# Mutating a nanobody against a bacterial thioesterase domain

The target was a thioesterase domain-containing protein from Actinomycetota: MVVEGVATKAICPTNVNAVPHRHEVKVRFYELDPYGHLNHSAYIQLFETGRIEMLEQAGVALHEIEKNDFRFVVSQIETSFLKSVEAGAHLIVLTEVLEIRRASSLWWQQIIDESDVVATQRARIAITNSSGKPIRAPREIIEAITPFLSGIKTDE

The starting nanobody, numbered sequentially along its chain, was: QVQLQESGGGLVQPGGSLRLSCAASGSSFSSYVYGWYRQAPGKQREQVATIGTKGVTVYADSVKGRFTISRDNAKNTVYLQMNSLKPEDTAVYYCNAIGLVSDDDLEESWGQGTQVTVSS

Predicted complex (target, then binder):
């Protein structure tokens, strides 16, 4: 979705090896499919929880967002499922921001089981008002997510 | 555009402490997100700590509990208190500022760096 009337540059500062947000979670047996592996829909929910937890750590609680008449909306998701996850696994959801534009941002997330990357996700997050119209992100939102900005990695 | 100057680096023994300072000038200090990054020889520059405009902090796992980032808006200065220093903390430490310069531009500025050396 393109924000009408906004011709903003992508803001991708050169920032290498930023610290992603970490959210720890334990897989419950009722999140499993009939074969005993984490259901694919549960991966998506874990990624969403990771984004919510990062925002809360940054001082942006969901109830405050609703009171201020703007909403986070996922406009595009690309998810890769790399390895299965079994009951009782302790997972880490890593969340970072690759790109900030005035009305949207690009987020990169990984789910880690021990040392294995079991899933990845690229998500485009837009800001809308309560009627669903795309709007410029409030300055406070841009400032809150900036500490997790890693940018496109350009060093080897 | 904000200009950053680090100070406070030096040689210190393991277990010692240092406080780095980053003086900011040339724009509105309180509107920027500040961070400390470090780069050891042969390694990529890595985030050490970041502090947001409302004081929310982010730390690398390797420094949690030992380092503290803070900001003093009255003095336009950002600090990194480094305690229980280890040889692995040896690096050039850089101050970073990211903020909206206007309603449409997000800018990033870096200081020149200050050397921290931890050795007996």
């Amino acid at each position: 979705m393109v924000v009408e009337g906004v011709a903003t540059k992508a803001i991708c500062p050169t920032n290498v090896n930023a610290v992603p947000h970490r959210h720890e979670v334990k897989v419950r047996f009722y999140e499993l499919d009939p074969y005993g592996h984490l259901n694919h829909s549960a991966y998506i929910q874990l990624f969403e929880t990771g984004r919510i937890e990062m925002l809360e750590q940054a001082g942006v609680a969901l109830h405050e967002i609703e009171k201020n008449d703007f909403r986070f909306v996922v406009s595009q998701i690309e998810t890769s499922f790399l390895k299965s996850v079994e009951a009782g696994a302790h997972l880490i959801v890593l969340t970072e921001v690759l790109e900030i534009r005035r009305a949207s941002s690009l987020w990169w997330q990984q789910i880690i089981d021990e040392s294995d990357v079991v899933a990845t996700q690229r998500a485009r997050i837009a800001i809308t008002n309560s009627s669903g119209k795309p709007i410029r992100a409030p300055r406070e939102i841009i400032e809150a997510i900036t500490p997790f900005l890693s940018g496109i990695k350009t060093d080897e | 555009q904000v200009q950053l100057q680090e100070s406070g680096g030096g040689l210190v023994q393991p277990g010692g402490s240092l406080r780095l300072s980053c003086a900011a000038s040339g724009s509105s200090f309180s509107s920027y997100v500040y961070g400390w990054y470090r780069q050891a020889p042969g390694k990529q520059r890595e985030q050490v700590a970041t502090i947001g405009t409302k004081g929310v902090t982010v730390y690398a796992d390797s420094v949690k509990g030992r380092f503290t980032i803070s900001r003093d808006n009255a003095k336009n200065t950002v600090y990194l208190q480094m305690n229980s220093l280890k040889p692995e903390d040896t690096a050039v430490y850089y101050c970073n500022a990211i903020g909206l310069v206007s309603d449409d531009d997000l800018e990033e500025s870096w200081g020149q760096g200050t050397q921290v050396t931890v050795s007996s």

Every structure and outcome below was computed, so the rankings reflect predicted interfaces rather than measured affinities.

## The CDR3 aspartates and CDR2

The first design combined K54->F in CDR2 with D103->E in CDR3, and the model suggested that affinity fell far below that of the parent sequence, the best design so far. K54 had only grazed target E140, while D103 had made a backbone hydrogen bond to target R102. The variant had no reliable binding pose, leaving the cause unclear.

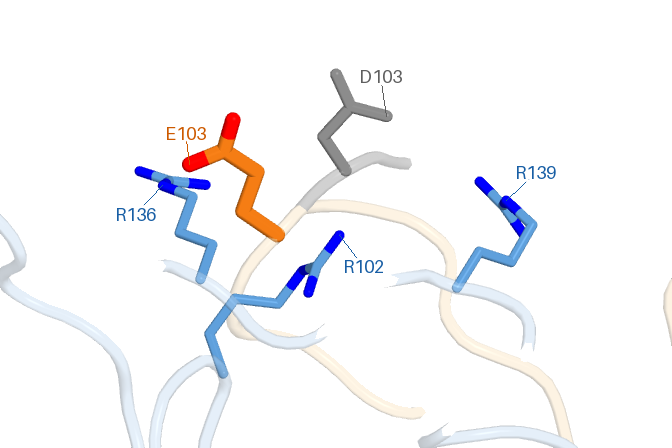
D103->E is overlaid on the parent's pose near target R102, R136 and R139, with the old side chain gray, the new one orange and target residues blue. These views use one predicted model apiece and draw its polar contacts as dashes; a bond that most other predictions lack is treated as absent in the text.

The predicted effect of L100->I with D103->T on binding was roughly neutral, and the parent sequence stayed. Isoleucine kept leucine's packing against target R139 and I142 and also reached R102. T103 made no lasting contact, but binder D104 picked up a backbone hydrogen bond and a salt bridge to R102, which may have compensated.

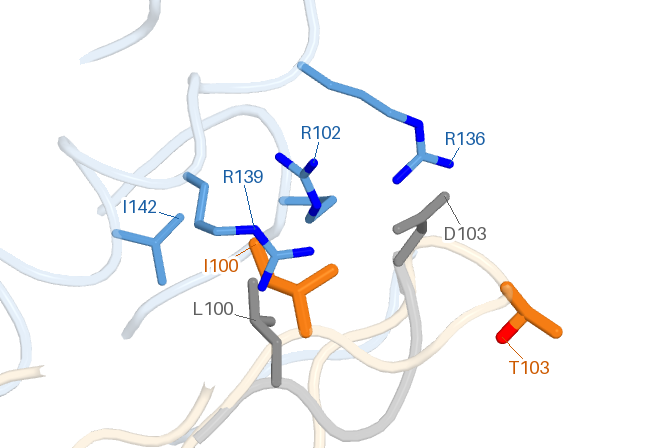
L100->I and D103->T are shown with target R102, R136, R139 and I142.

Benchmarked against the parent sequence, the design with D103->N and D104->T ranked far lower for predicted binding and could not be placed with confidence. D104 had formed a salt bridge with target R136, beside D103's bond to R102. Removing two negative charges plausibly left the loop poorly matched to these arginines.

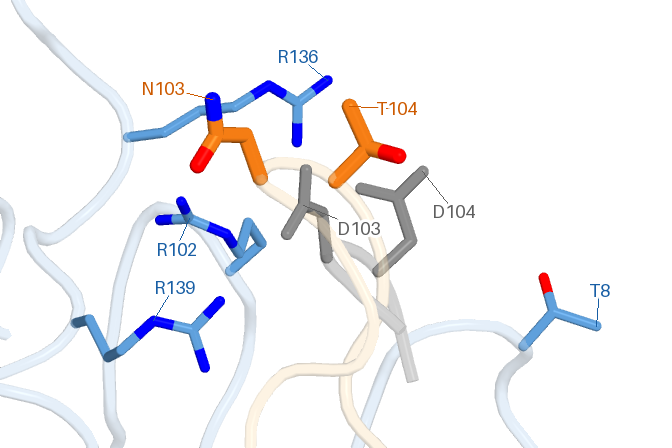
D103->N and D104->T appear with target T8, R102, R136 and R139.

The model suggested that Y59->R with D104->Y left affinity much lower than before. Y59 had merely brushed target V19, whereas D104 had supplied a charge pair that tyrosine could not reproduce. That made position 104 the likelier culprit, though there was no dependable pose to check.

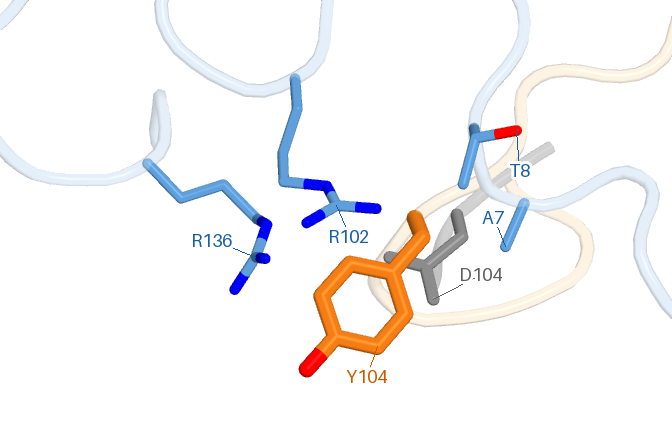
D104->Y is shown with target A7, T8, R102 and R136.

The computed effect of V58->M with D104->Y was strongly detrimental, again without a trustworthy pose. V58 had rested against target V19 and F148. The longer methionine may have fitted badly there, but its effect could not be separated from the loss of the aspartate.

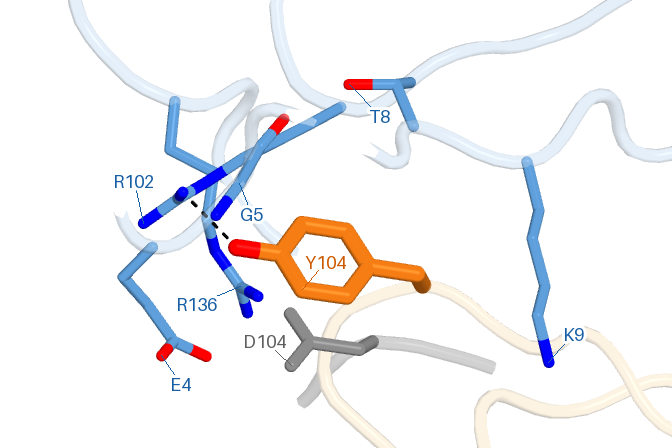
D104->Y appears among target residues including T8, K9, R102 and R136.

## Around the target's E143 and P147

Compared with the parent sequence, the T53->I design ranked far lower for predicted binding. This CDR2 threonine had packed against target E143 and hydrogen-bonded to it, while the variant found no convincing pose. Replacing a small hydroxyl-bearing side chain with a larger, greasy one probably suited the acidic helix residue poorly.

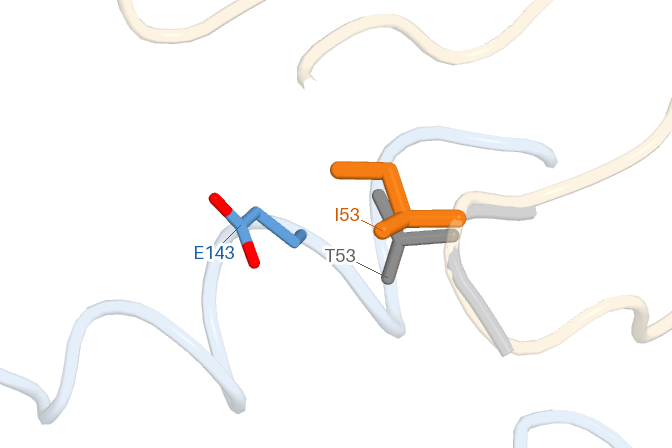
T53->I is shown beside target E143.

The model suggested that V33->T with Y59->K raised affinity, and this design became the parent sequence. In CDR1, T33 kept valine's packing on target T146 and P147 but no longer leaned on E143. K59, like the tyrosine, hardly reached target V19. Elsewhere, binder D104 switched its salt bridge from target R136 to R102, and binder Q47 lost a hydrogen bond to the P147 backbone. These contacts did not clearly explain the gain.

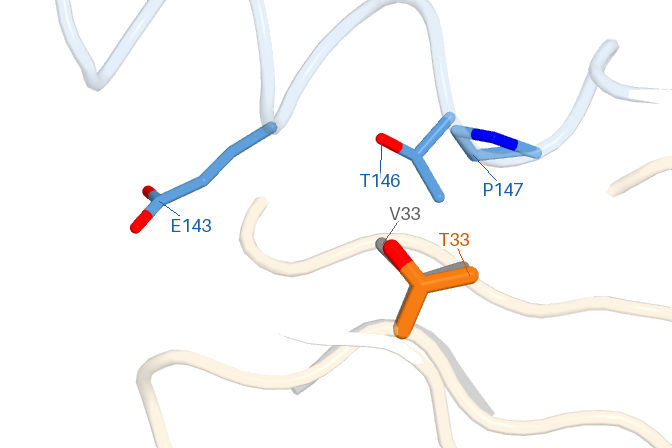
V33->T is shown with target E143, T146 and P147.

## Charge and packing in CDR3 and CDR2

The predicted effect of D104->I alone was highly unfavorable. Isoleucine still lay against target R102, but the salt bridge was gone and the nanobody shifted. This design isolated position 104 and implied that packing against the arginine was no substitute for pairing with its charge.

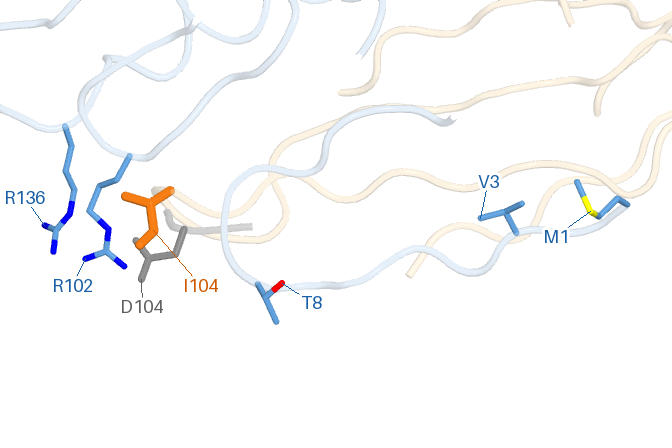
D104->I appears with target M1, V3, T8, R102 and R136.

Set against the parent sequence, the V58->G design ranked far lower for modelled binding and lacked a credible pose. Valine had covered a hydrophobic patch made of target V19, P147 and F148. Glycine, with no side chain, presumably left that patch bare and may also have loosened the binder's backbone.

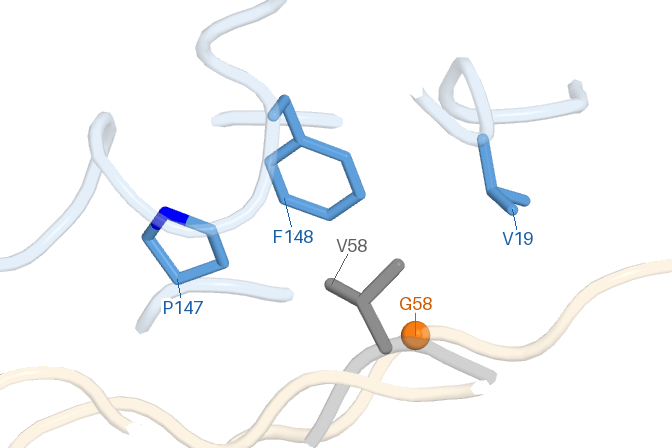
V58->G is shown with target V19, P147 and F148.

According to the model, K59->L with D104->Y left affinity lower than before. Position 59 remained at the fringe of target V19. Y104 packed against target R102 and R136 without the aspartate's salt bridge, consistent with charge mattering more than bulk here.

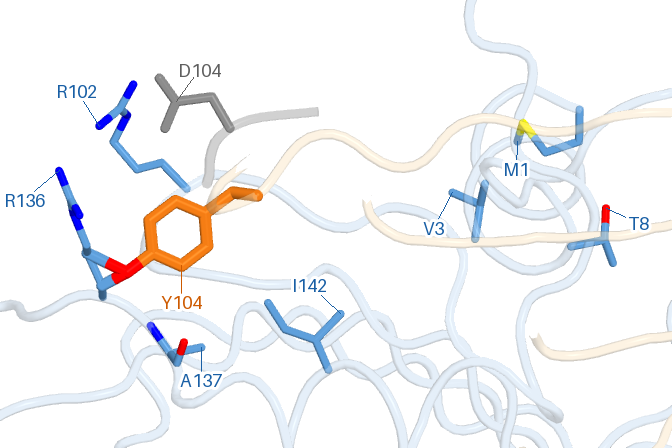
D104->Y appears among target residues including R102, R136, A137 and I142.

The computed effect of T53->Y on binding was severely detrimental. Both the parent's threonine and the new tyrosine packed against target E143, so the contacts offered little explanation. Since isoleucine had also fared badly, a preference for a small side chain seemed plausible.

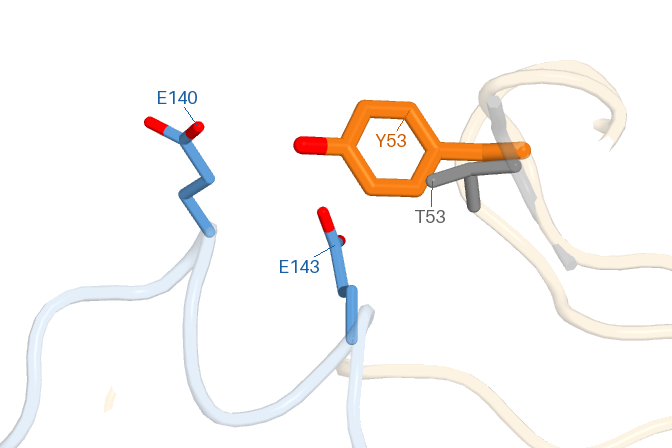
T53->Y is shown with target E140 and E143.

## The flanks of CDR3 and the target's C-terminal tail

Benchmarked against the parent sequence, the design with S31->R and E108->P ranked far higher for predicted binding and replaced it. S31 had skimmed target E143, while R31 sat near the like-charged target R139. E108 had packed on target P13, while P108 only grazed target I152.

Neither new contact looked helpful in itself, but the pose shifted and the binder's framework gained contacts. Q44 hydrogen-bonded to the backbone of target N15, R45 packed on target T154, and W110 met target I152. This closer engagement of the tail may explain the gain, though neither mutation could be credited alone.

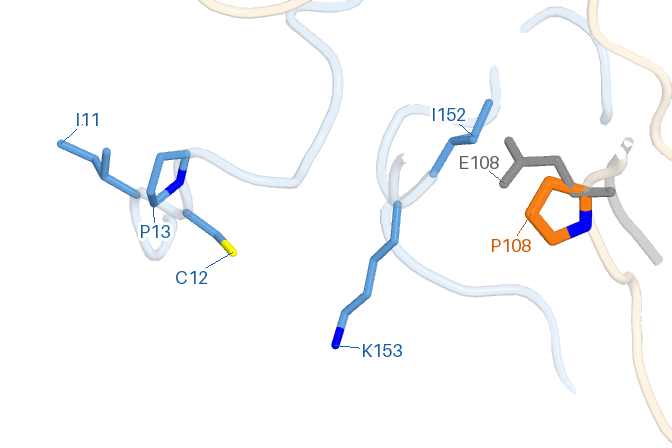
E108->P is shown with target I11, C12, P13, I152 and K153.

The model suggested that K59->R with L106->D lowered affinity. Position 59 again made only glancing contact with target V19. L106 had nestled against target I100 and I142, whereas D106 just brushed I11, as might be expected of a charge introduced beside hydrophobic residues. The pose moved, adding framework contacts with target P13, N17 and A18, but binder R45 and I98 lost their packing on the tail and D103 lost its bond to target R102.

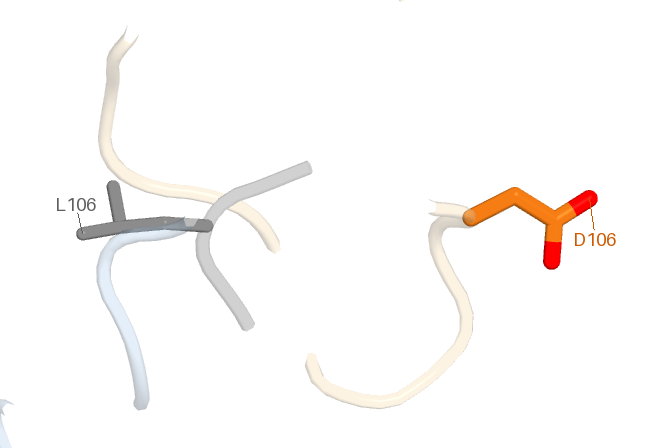
L106->D is shown with the old binder overlaid on the new pose and no target residue near enough to draw.

The predicted effect of P108->N was favorable, and the mutation joined the parent sequence. Where proline had scarcely reached target I152, asparagine hydrogen-bonded to the backbone of target K153. Binder L100 also gained packing on target R102, while L106 lost contact with target I142. The amide's added hold on the tail was the likeliest source of the improvement.

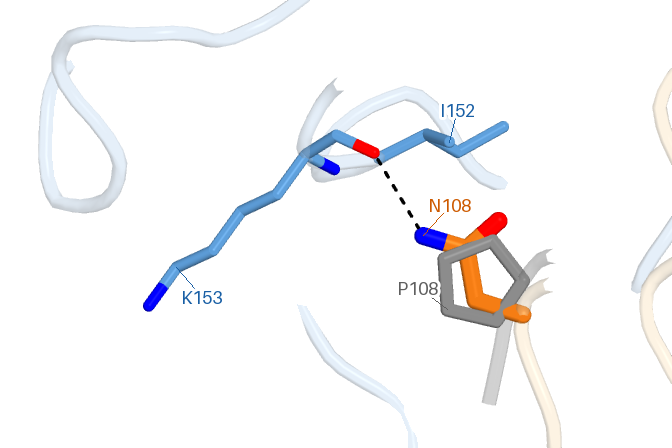
P108->N is shown beside target I152 and K153.

## The start of CDR3

Relative to the parent sequence, the design with N96->Y and I98->L ranked far lower for predicted binding. N96 had lightly touched target I152, and Y96 found no steady partner. I98 had spanned target T146 and I152, but leucine kept only T146. CDR1 and CDR2 gained contacts, while binder L100 lost packing on target R102 and W110 on target V16. A looser grip on I152 may have contributed, with either mutation responsible.

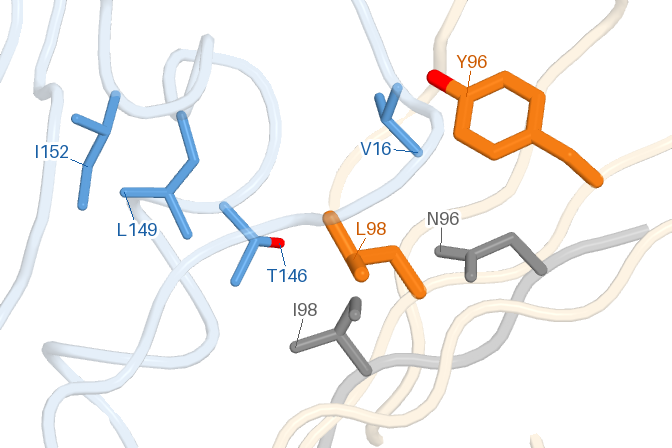
N96->Y and I98->L appear with target V16, T146, L149 and I152.

The model suggested that L100->E left affinity lower than before. Leucine had packed against target R102 and R139, with a backbone hydrogen bond to R139. Glutamate instead formed salt bridges with R136 and R139, while binder R31 lost a salt bridge it had acquired with target E143 and W110 came off target V16. The new charge pairs apparently did not repay those losses.

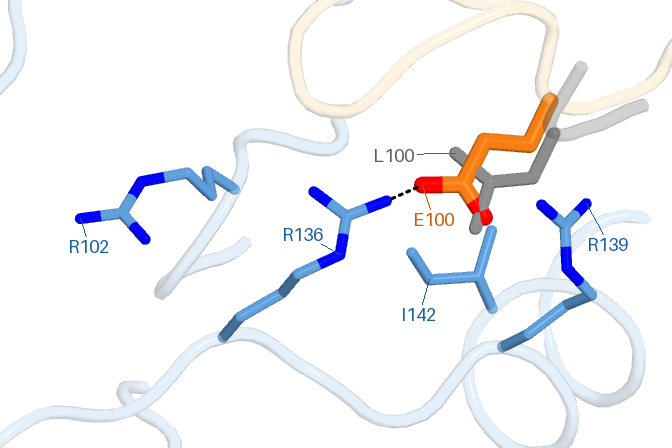
L100->E is shown with target R102, R136, R139 and I142.

## The whole interface

The best design carried S31->R, V33->T, Y59->K and E108->N, the last reached by way of proline. It ranked far above the start for predicted binding, with a confidently modelled interface.

Its sequence was: QVQLQESGGGLVQPGGSLRLSCAASGSSFSRYTYGWYRQAPGKQREQVATIGTKGVTVKADSVKGRFTISRDNAKNTVYLQMNSLKPEDTAVYYCNAIGLVSDDDLENSWGQGTQVTVSS

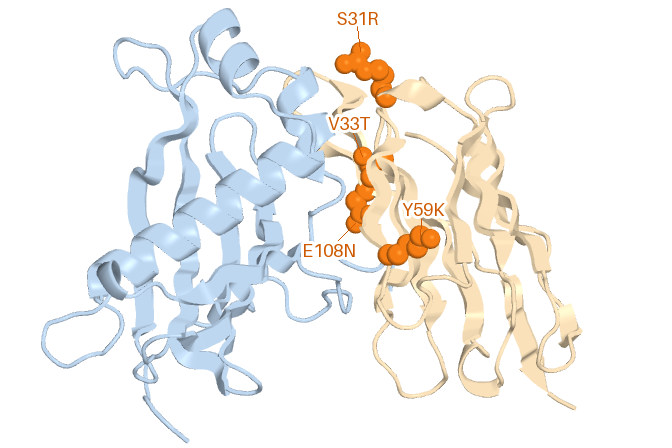
The final complex is shown with the target pale blue, the binder pale orange and the side chains that differ from the start as orange spheres.

At the target's arginine cluster, the predictions favored aspartate at binder position 104 and an aliphatic side chain, leucine or isoleucine, at 100. Elsewhere they favored hydrophobic residues on hydrophobic surfaces: V58 on target V19, P147 and F148 and, judging from paired mutations only, I98 on target I152 and L106 on target I100. Small threonines at 33 and 53 suited the target's stretch from E143 to P147, with R31 pairing with E143.

The favored pose also relied on the framework, with Q44, R45 and Q47 along the target's N15 to V19 loop, and R45 and W110 on its tail. There, a side chain at 108 able to hydrogen-bond to the target backbone was preferred. The predictions argued against removing the charge at 104, enlarging 53, stripping the side chain from 58, or putting an acid at 100 and probably at 106.